Interviewer: The target is an archaeal DUF3194 domain-containing protein: MEPTDEEVVRTAAEAAEGFVFSRYRRSEVDDLDVTVHFEDGLLEVDVYLNVEDGAADDVAEDAVLAAESAVDELFAEREE

The starting antibody Fv is: VH: EVQLVQSGAEVKKPGASVKVSCKASGATSIHRVMHWVRQAPGQGLEWIGGIRMVDDKLYYRRKFQGRVTMTADTSTSTVYMELSSLRSEDTAVYYCARLSKSSPPGYSMSDYWGQGTLVTVSS VL: DVQVTQSPSSLSASVGDRVTITCRSSQSLLNSKGNNLLSWYLHKPGKAPQLLIYDASNRESGVPDRFSGSGSGTDFTLTISSLQPEDFATYYCLQTYDDVYTFGQGTKVEIK

The predicted pose of the binder on its target:
Amino acid sequence: MEPTDEEVVRTAAEAAEGFVFSRYRRSEVDDLDVTVHFEDGLLEVDVYLNVEDGAADDVAEDAVLAAESAVDELFAEREE
Amino acid sequence: EVQLVQSGAEVKKPGASVKVSCKASGATSIHRVMHWVRQAPGQGLEWIGGIRMVDDKLYYRRKFQGRVTMTADTSTSTVYMELSSLRSEDTAVYYCARLSKSSPPGYSMSDYWGQGTLVTVSS
Amino acid sequence: DVQVTQSPSSLSASVGDRVTITCRSSQSLLNSKGNNLLSWYLHKPGKAPQLLIYDASNRESGVPDRFSGSGSGTDFTLTISSLQPEDFATYYCLQTYDDVYTFGQGTKVEIK
């Protein structure tokens, strides 16, 4: 049974947010916006991260990769 | 699981062109590059290039620039590689692939490879 | 382009042997995040290449413990601690540091 679009979007968003907060406490993050779109088998994840840290852009990129990895795992779990 | 399914084998004459398709199933990130790799008989693996679906950015090895074109059709999750001005040296198995990318500790993207497409160039 | 060179080009070994293959890059593959962007592949005729090691030392899921990778910067090693019958194949390193990827020329591991 394939994952639903809602499950894919939720899995991606939760993984991206989880990665950001594995690196920063919530009090350190000025703004975090995760946008996920999944349509016709195509996943798009955009992460906006505002934190006082020179590595912020790298962390945002890594959050996207974490989301992609989580979605790959979701589809793998649903193979019989 | 992502599966990559390629179009069937082709036989071409020198000077012709060939267009190989690669359709992805399952979830495919628009931010990832779809890569093309070939292996000629008795030779090693050779990376040709790739296309990033989000912005159609193209990457080519210099030796293939001018002869190779890659396009993506996001509505069908399909990428294409076209090689023109074919020579006998272009006889090879051509693979599409999503290659592993690992940036965060503890996270990785698995490799996914198509089944390969044999292109034979003979007179 | 980043050049990667494997050594040796071929070797003969028996089941149970320890096998070592090296890959040398023309420039450092260590990125700003501390990852060495070098992968190792196994390839057998008629099959797609199989990823063994990513980021120089991380074993891909399902790859046996006998495969290990090491090295940093420009010098990398793939080690097979006890060669098995299914390990006779050609091995490639791949650098993914640059936008243009480059395979090594390959190392053929043959039965002695």

Designer: Every structure and outcome here is a computed prediction, plausible but unconfirmed by measurement.

Interviewer: Numbering sequentially along each chain, the first round is heavy I30R, in CDR-H1. What happens?

Designer: Predicted affinity is far lower, so the start remains the running best. Heavy Ile30 makes a backbone hydrogen bond with target Leu43, on a strand, and rests against Glu44. The arginine variant cannot be placed reliably. Despite the nearby acid, this spot may need a compact hydrophobic side chain.

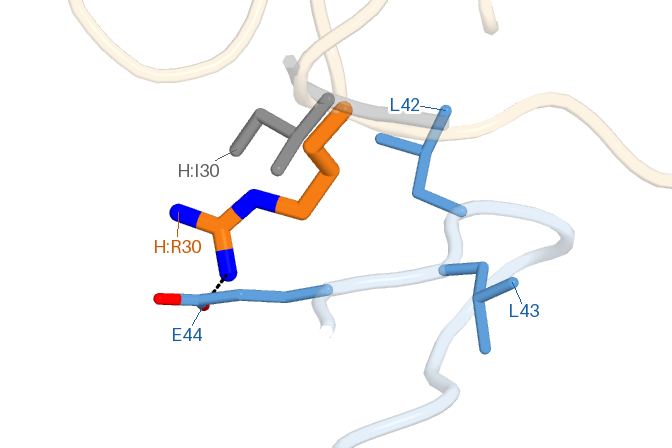
Heavy I30R beside target Leu42, Leu43 and Glu44, with the old side chain gray, the new one orange and target residues blue. Here and below, any dashes link polar atoms that lie close in one sampled model; the text counts only contacts that most of the models share.

Interviewer: What about heavy S108P, in CDR-H3?

Designer: Predicted affinity is higher, and this becomes the running best. Proline keeps serine's backbone hydrogen bond to target Ser69, while heavy Glu1 and His31 each lose a contact. The contacts don't explain the gain, though proline may stiffen the loop in a useful shape.

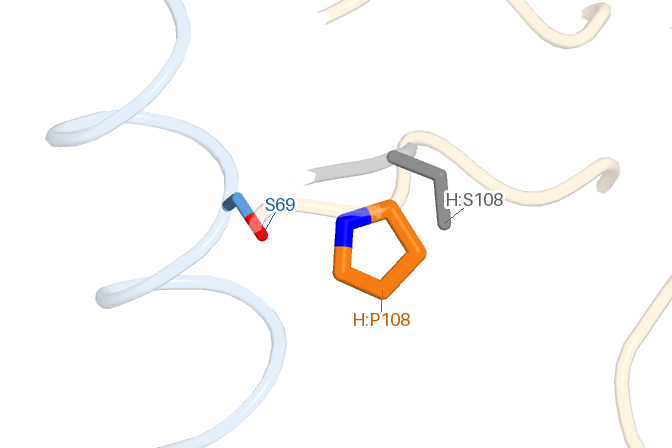
Heavy S108P with target Ser69.

Interviewer: How does heavy I30V compare?

Designer: Predicted affinity is about the same, so isoleucine stays. Valine preserves the backbone bond to target Leu43 and the packing against Leu42 and Glu44. A slightly smaller branched hydrophobic residue apparently does the same job.

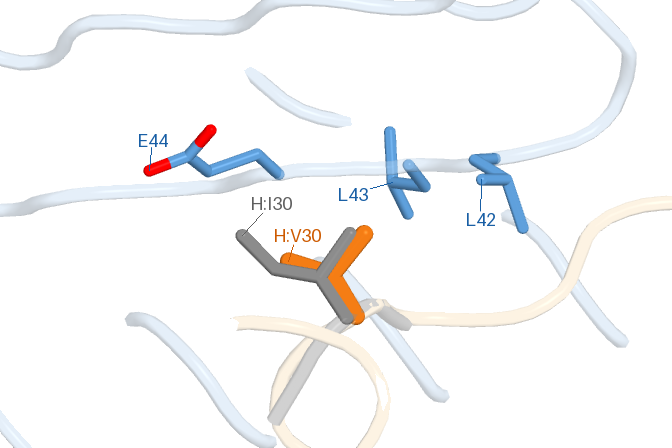
Heavy I30V with target Leu42, Leu43 and Glu44.

Interviewer: And heavy P104A, in CDR-H3?

Designer: That gives much lower predicted affinity, and proline stays. Heavy Pro104 nestles against the target's helical residues Phe19, Asp62 and Leu65. With alanine, no dependable binding arrangement emerges. The ring probably supplies both contact surface and loop shape.

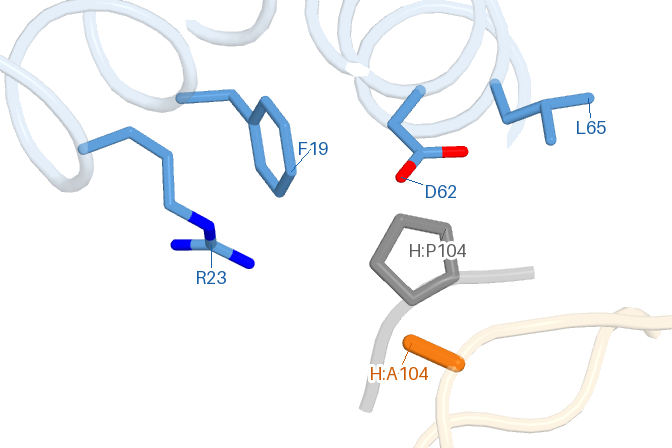
Heavy P104A laid onto the earlier design's pose, with target Phe19, Arg23, Asp62 and Leu65.

Interviewer: In the same loop, what does heavy Y107K do?

Designer: Predicted affinity is far lower, and the swap is dropped. Tyrosine lies against target Phe19, Ala66 and Ser69, whereas the lysine variant's placement is uncertain. This uncharged patch likely suits a broad aromatic ring better than a flexible, charged chain.

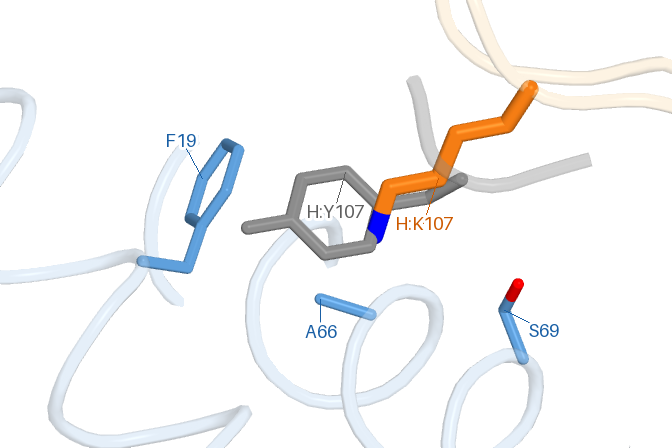
Heavy Y107K laid onto the earlier design's pose, with target Phe19, Ala66 and Ser69.

Interviewer: What comes of heavy V54K, in CDR-H2?

Designer: Higher predicted affinity, so it joins heavy S108P in the running best. Valine has no consistent contact, while lysine just reaches target Glu44 and Asp46. Attraction to those acids plausibly helps. Heavy Thr28 also gains contact with target Leu42, and heavy His31 with target Glu44 and the Val45 backbone.

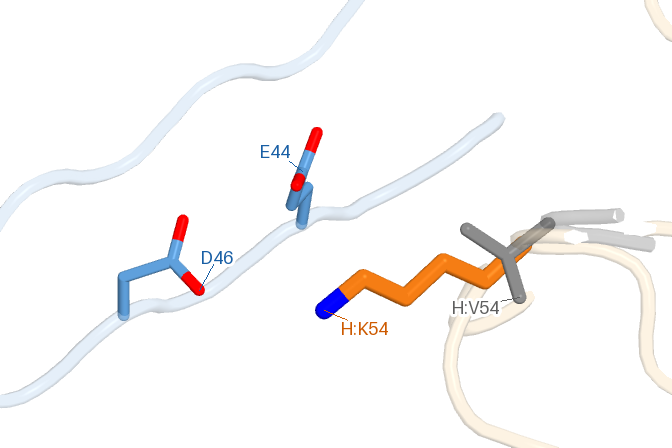
Heavy V54K with target Glu44 and Asp46.

Interviewer: How does light K33N, in CDR-L1, fare?

Designer: Its predicted affinity is much lower, so lysine is retained. Light Lys33 forms salt bridges with target Glu61 and Asp62. Asparagine instead hydrogen-bonds to target Arg23 and Asp62, and some heavy-chain contacts disappear. Neutral hydrogen bonds seem a poor substitute for positive charge beside this acidic patch.

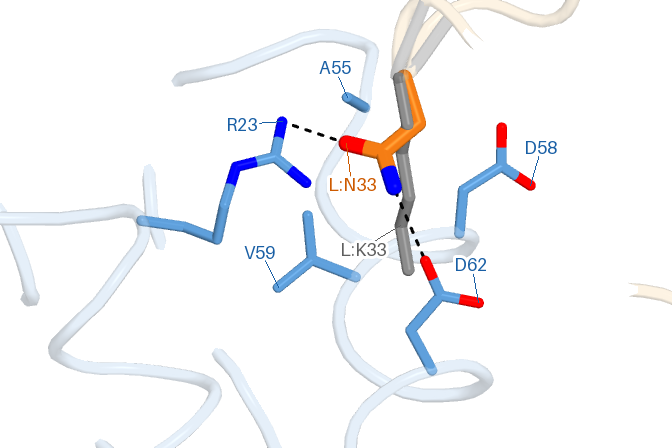
Light K33N, with the old binder laid onto the new pose, near target Arg23, Asp58 and Asp62.

Interviewer: Back in CDR-H1, what about heavy S29R?

Designer: Predicted affinity falls far below the running best, which stands. Serine sits against target Glu68 and hydrogen-bonds to it. Arginine leaves the complex without a trustworthy pose, perhaps because it is too bulky here, however suitable its charge looks.

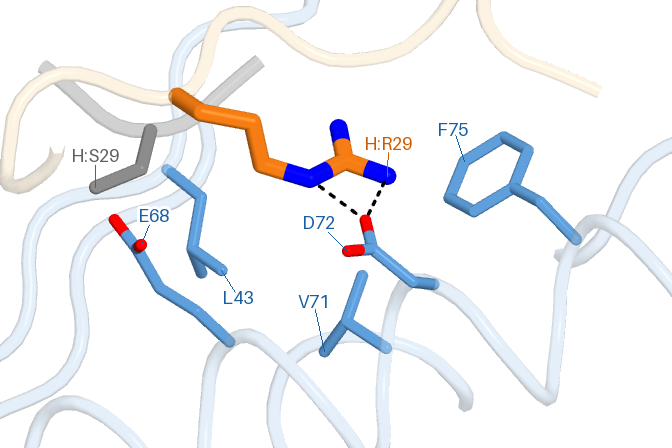
Heavy S29R with target Leu43, Glu68, Val71, Asp72 and Phe75.

Interviewer: And heavy M109P, in CDR-H3?

Designer: Predicted affinity is essentially unchanged, and methionine stays. Proline gives up methionine's packing against target Glu68 and Ser69, and heavy Lys101 and Ser103 lose touch with target Leu65. Heavy Ser110 picks up target Asp72. Either that compensates, or the lost contacts contribute little.

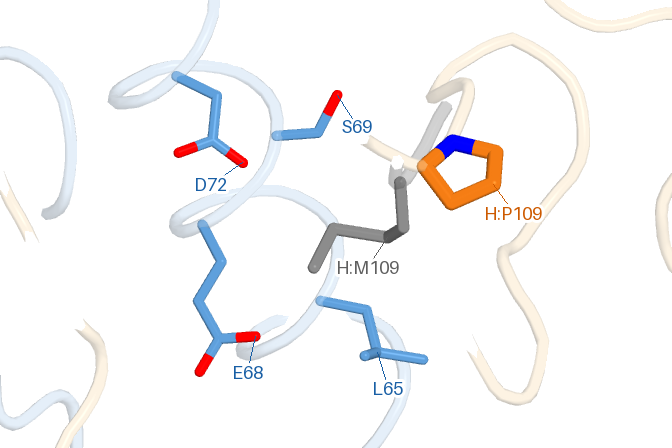
Heavy M109P with target Leu65, Glu68, Ser69 and Asp72.

Interviewer: Next door, what follows from heavy P108H?

Designer: Predicted affinity is lower, so proline remains. Histidine only grazes target Ser69, without the backbone hydrogen bond that both serine and proline make. That suggests this position matters mainly for how it holds the backbone.

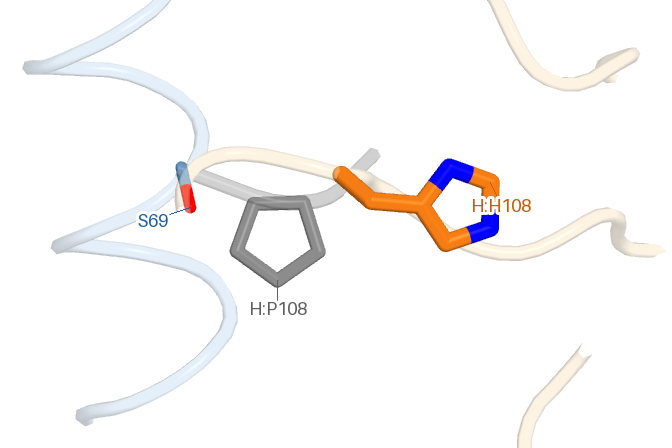
Heavy P108H with target Ser69.

Interviewer: This round is heavy Y107K again, now with heavy Lys54 present. What is the result?

Designer: Once more, predicted affinity is far lower, and tyrosine stays. A ring seated against target Phe19, Ala66 and Ser69 gives way to a variant that cannot be positioned with confidence. The gain in CDR-H2 apparently cannot cover that loss.

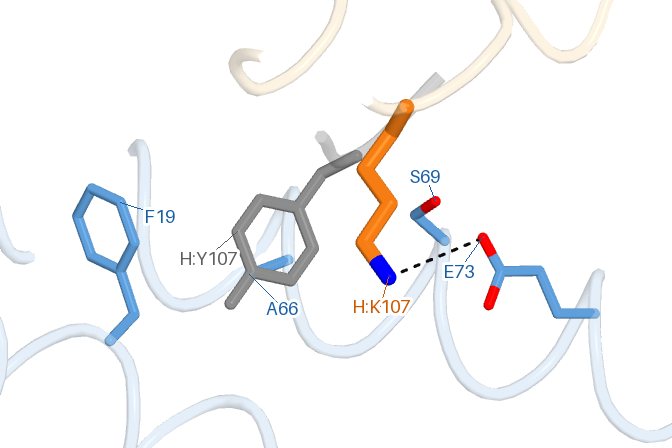
Heavy Y107K with target Phe19, Ala66, Ser69 and Glu73.

Interviewer: What does heavy S29T do?

Designer: It makes predicted affinity much lower and is not kept. Threonine retains serine's contacts with target Glu68 and even adds a hydrogen bond to the target Leu43 backbone. However, heavy Lys101 and Ser103 lose target Leu65. Those same losses are tolerated with heavy M109P, so the contacts don't fully explain this. Taken with arginine, it suggests that even an extra methyl group crowds the site.

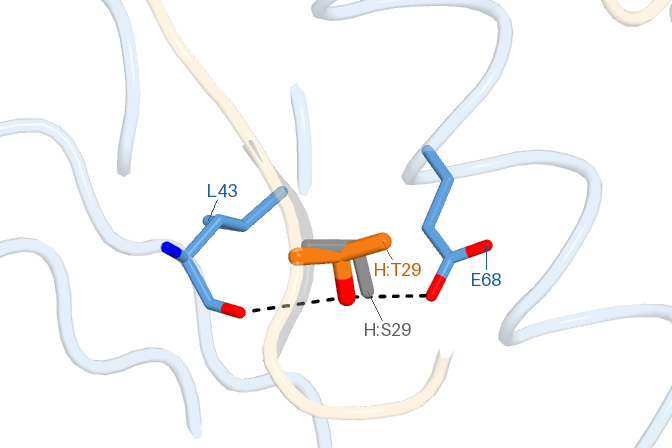
Heavy S29T with target Leu43 and Glu68.

Interviewer: How about heavy M53V, in CDR-H2?

Designer: Predicted affinity comes out lower, leaving the running best as it is. Methionine reaches target Leu42, while valine makes no lasting contact, and heavy Thr28 loses that leucine too. Valine is probably too short to cover this hydrophobic spot.

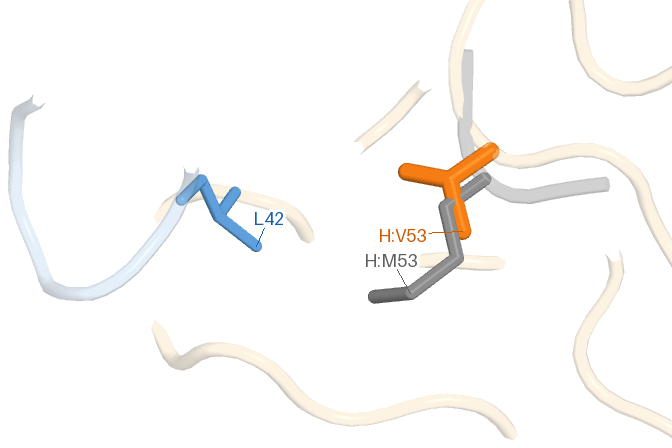
Heavy M53V with target Leu42.

Interviewer: And heavy T28F, in CDR-H1?

Designer: Predicted affinity is higher, making this the running best. Like threonine, phenylalanine forms backbone hydrogen bonds with target Gly41 and Leu43 and leans on Leu42. Heavy Ser77 gains contact with target Leu42 and heavy Tyr112 with target Asp72, while light Lys33 loses target Asp58. The larger ring may bury the leucine more fully, though its own contact partners are unchanged.

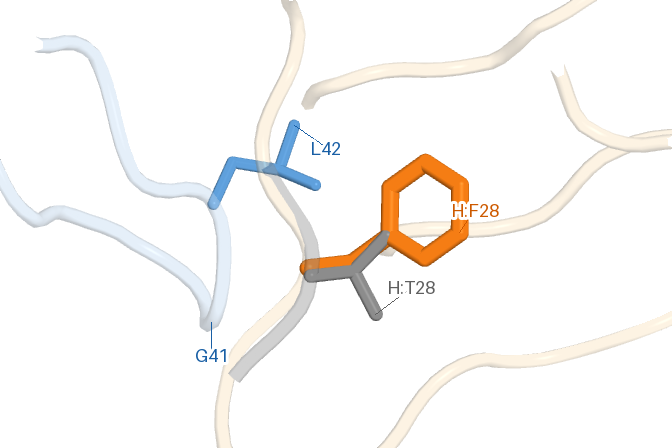
Heavy T28F with target Gly41 and Leu42.

Interviewer: What happens with heavy I30H?

Designer: Predicted affinity is far lower, so isoleucine is kept. Histidine holds the backbone bond to target Leu43 and the contact with Glu44, but loses Leu42, as do heavy Phe28 and Ser77. With valine tolerated and arginine disfavored, the likely requirement is a branched hydrophobic side chain.

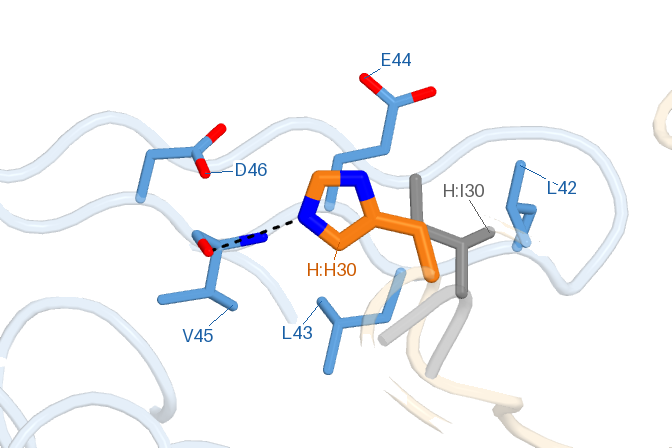
Heavy I30H with target Leu42, Leu43, Glu44, Val45 and Asp46.

Interviewer: Which design is best overall?

Designer: The one carrying heavy S108P, V54K and T28F, with far higher predicted affinity than the start: VH: EVQLVQSGAEVKKPGASVKVSCKASGAFSIHRVMHWVRQAPGQGLEWIGGIRMKDDKLYYRRKFQGRVTMTADTSTSTVYMELSSLRSEDTAVYYCARLSKSSPPGYPMSDYWGQGTLVTVSS VL: DVQVTQSPSSLSASVGDRVTITCRSSQSLLNSKGNNLLSWYLHKPGKAPQLLIYDASNRESGVPDRFSGSGSGTDFTLTISSLQPEDFATYYCLQTYDDVYTFGQGTKVEIK

Its interface is modelled with confidence. Here heavy Lys54 forms salt bridges with target Glu44 and Asp46, and light Lys33 keeps its bridge to target Asp62.

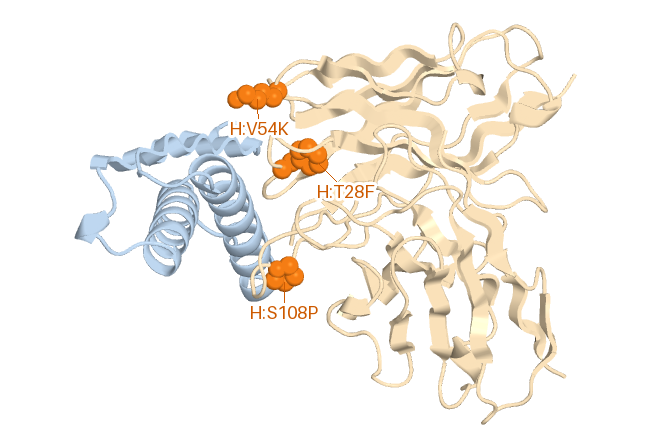
The whole final complex, target pale blue and binder pale orange, with side chains that differ from the start as orange spheres.

Interviewer: So what does this target want from a binder?

Designer: Along the target's strand, the predictions favor backbone pairing through heavy positions 28 and 30, plus hydrophobic cover for target Leu42. On the heavy chain, that means phenylalanine at 28, isoleucine or valine at 30, and methionine's reach at 53. Heavy 29 does best as a small serine beside target Glu68.

On the target's helices, they favor the rings of heavy Pro104 and Tyr107 against target Phe19, with heavy Pro108 presenting its backbone to target Ser69. Lysines at heavy 54 and light 33 suit the acidic patches.

They argue against enlarging heavy 29, shortening heavy 53, neutralizing light 33 or giving up those CDR-H3 rings. Positive charge is not favored everywhere on this acidic target: at heavy 29, 30 and 107, it gives far lower predicted affinity.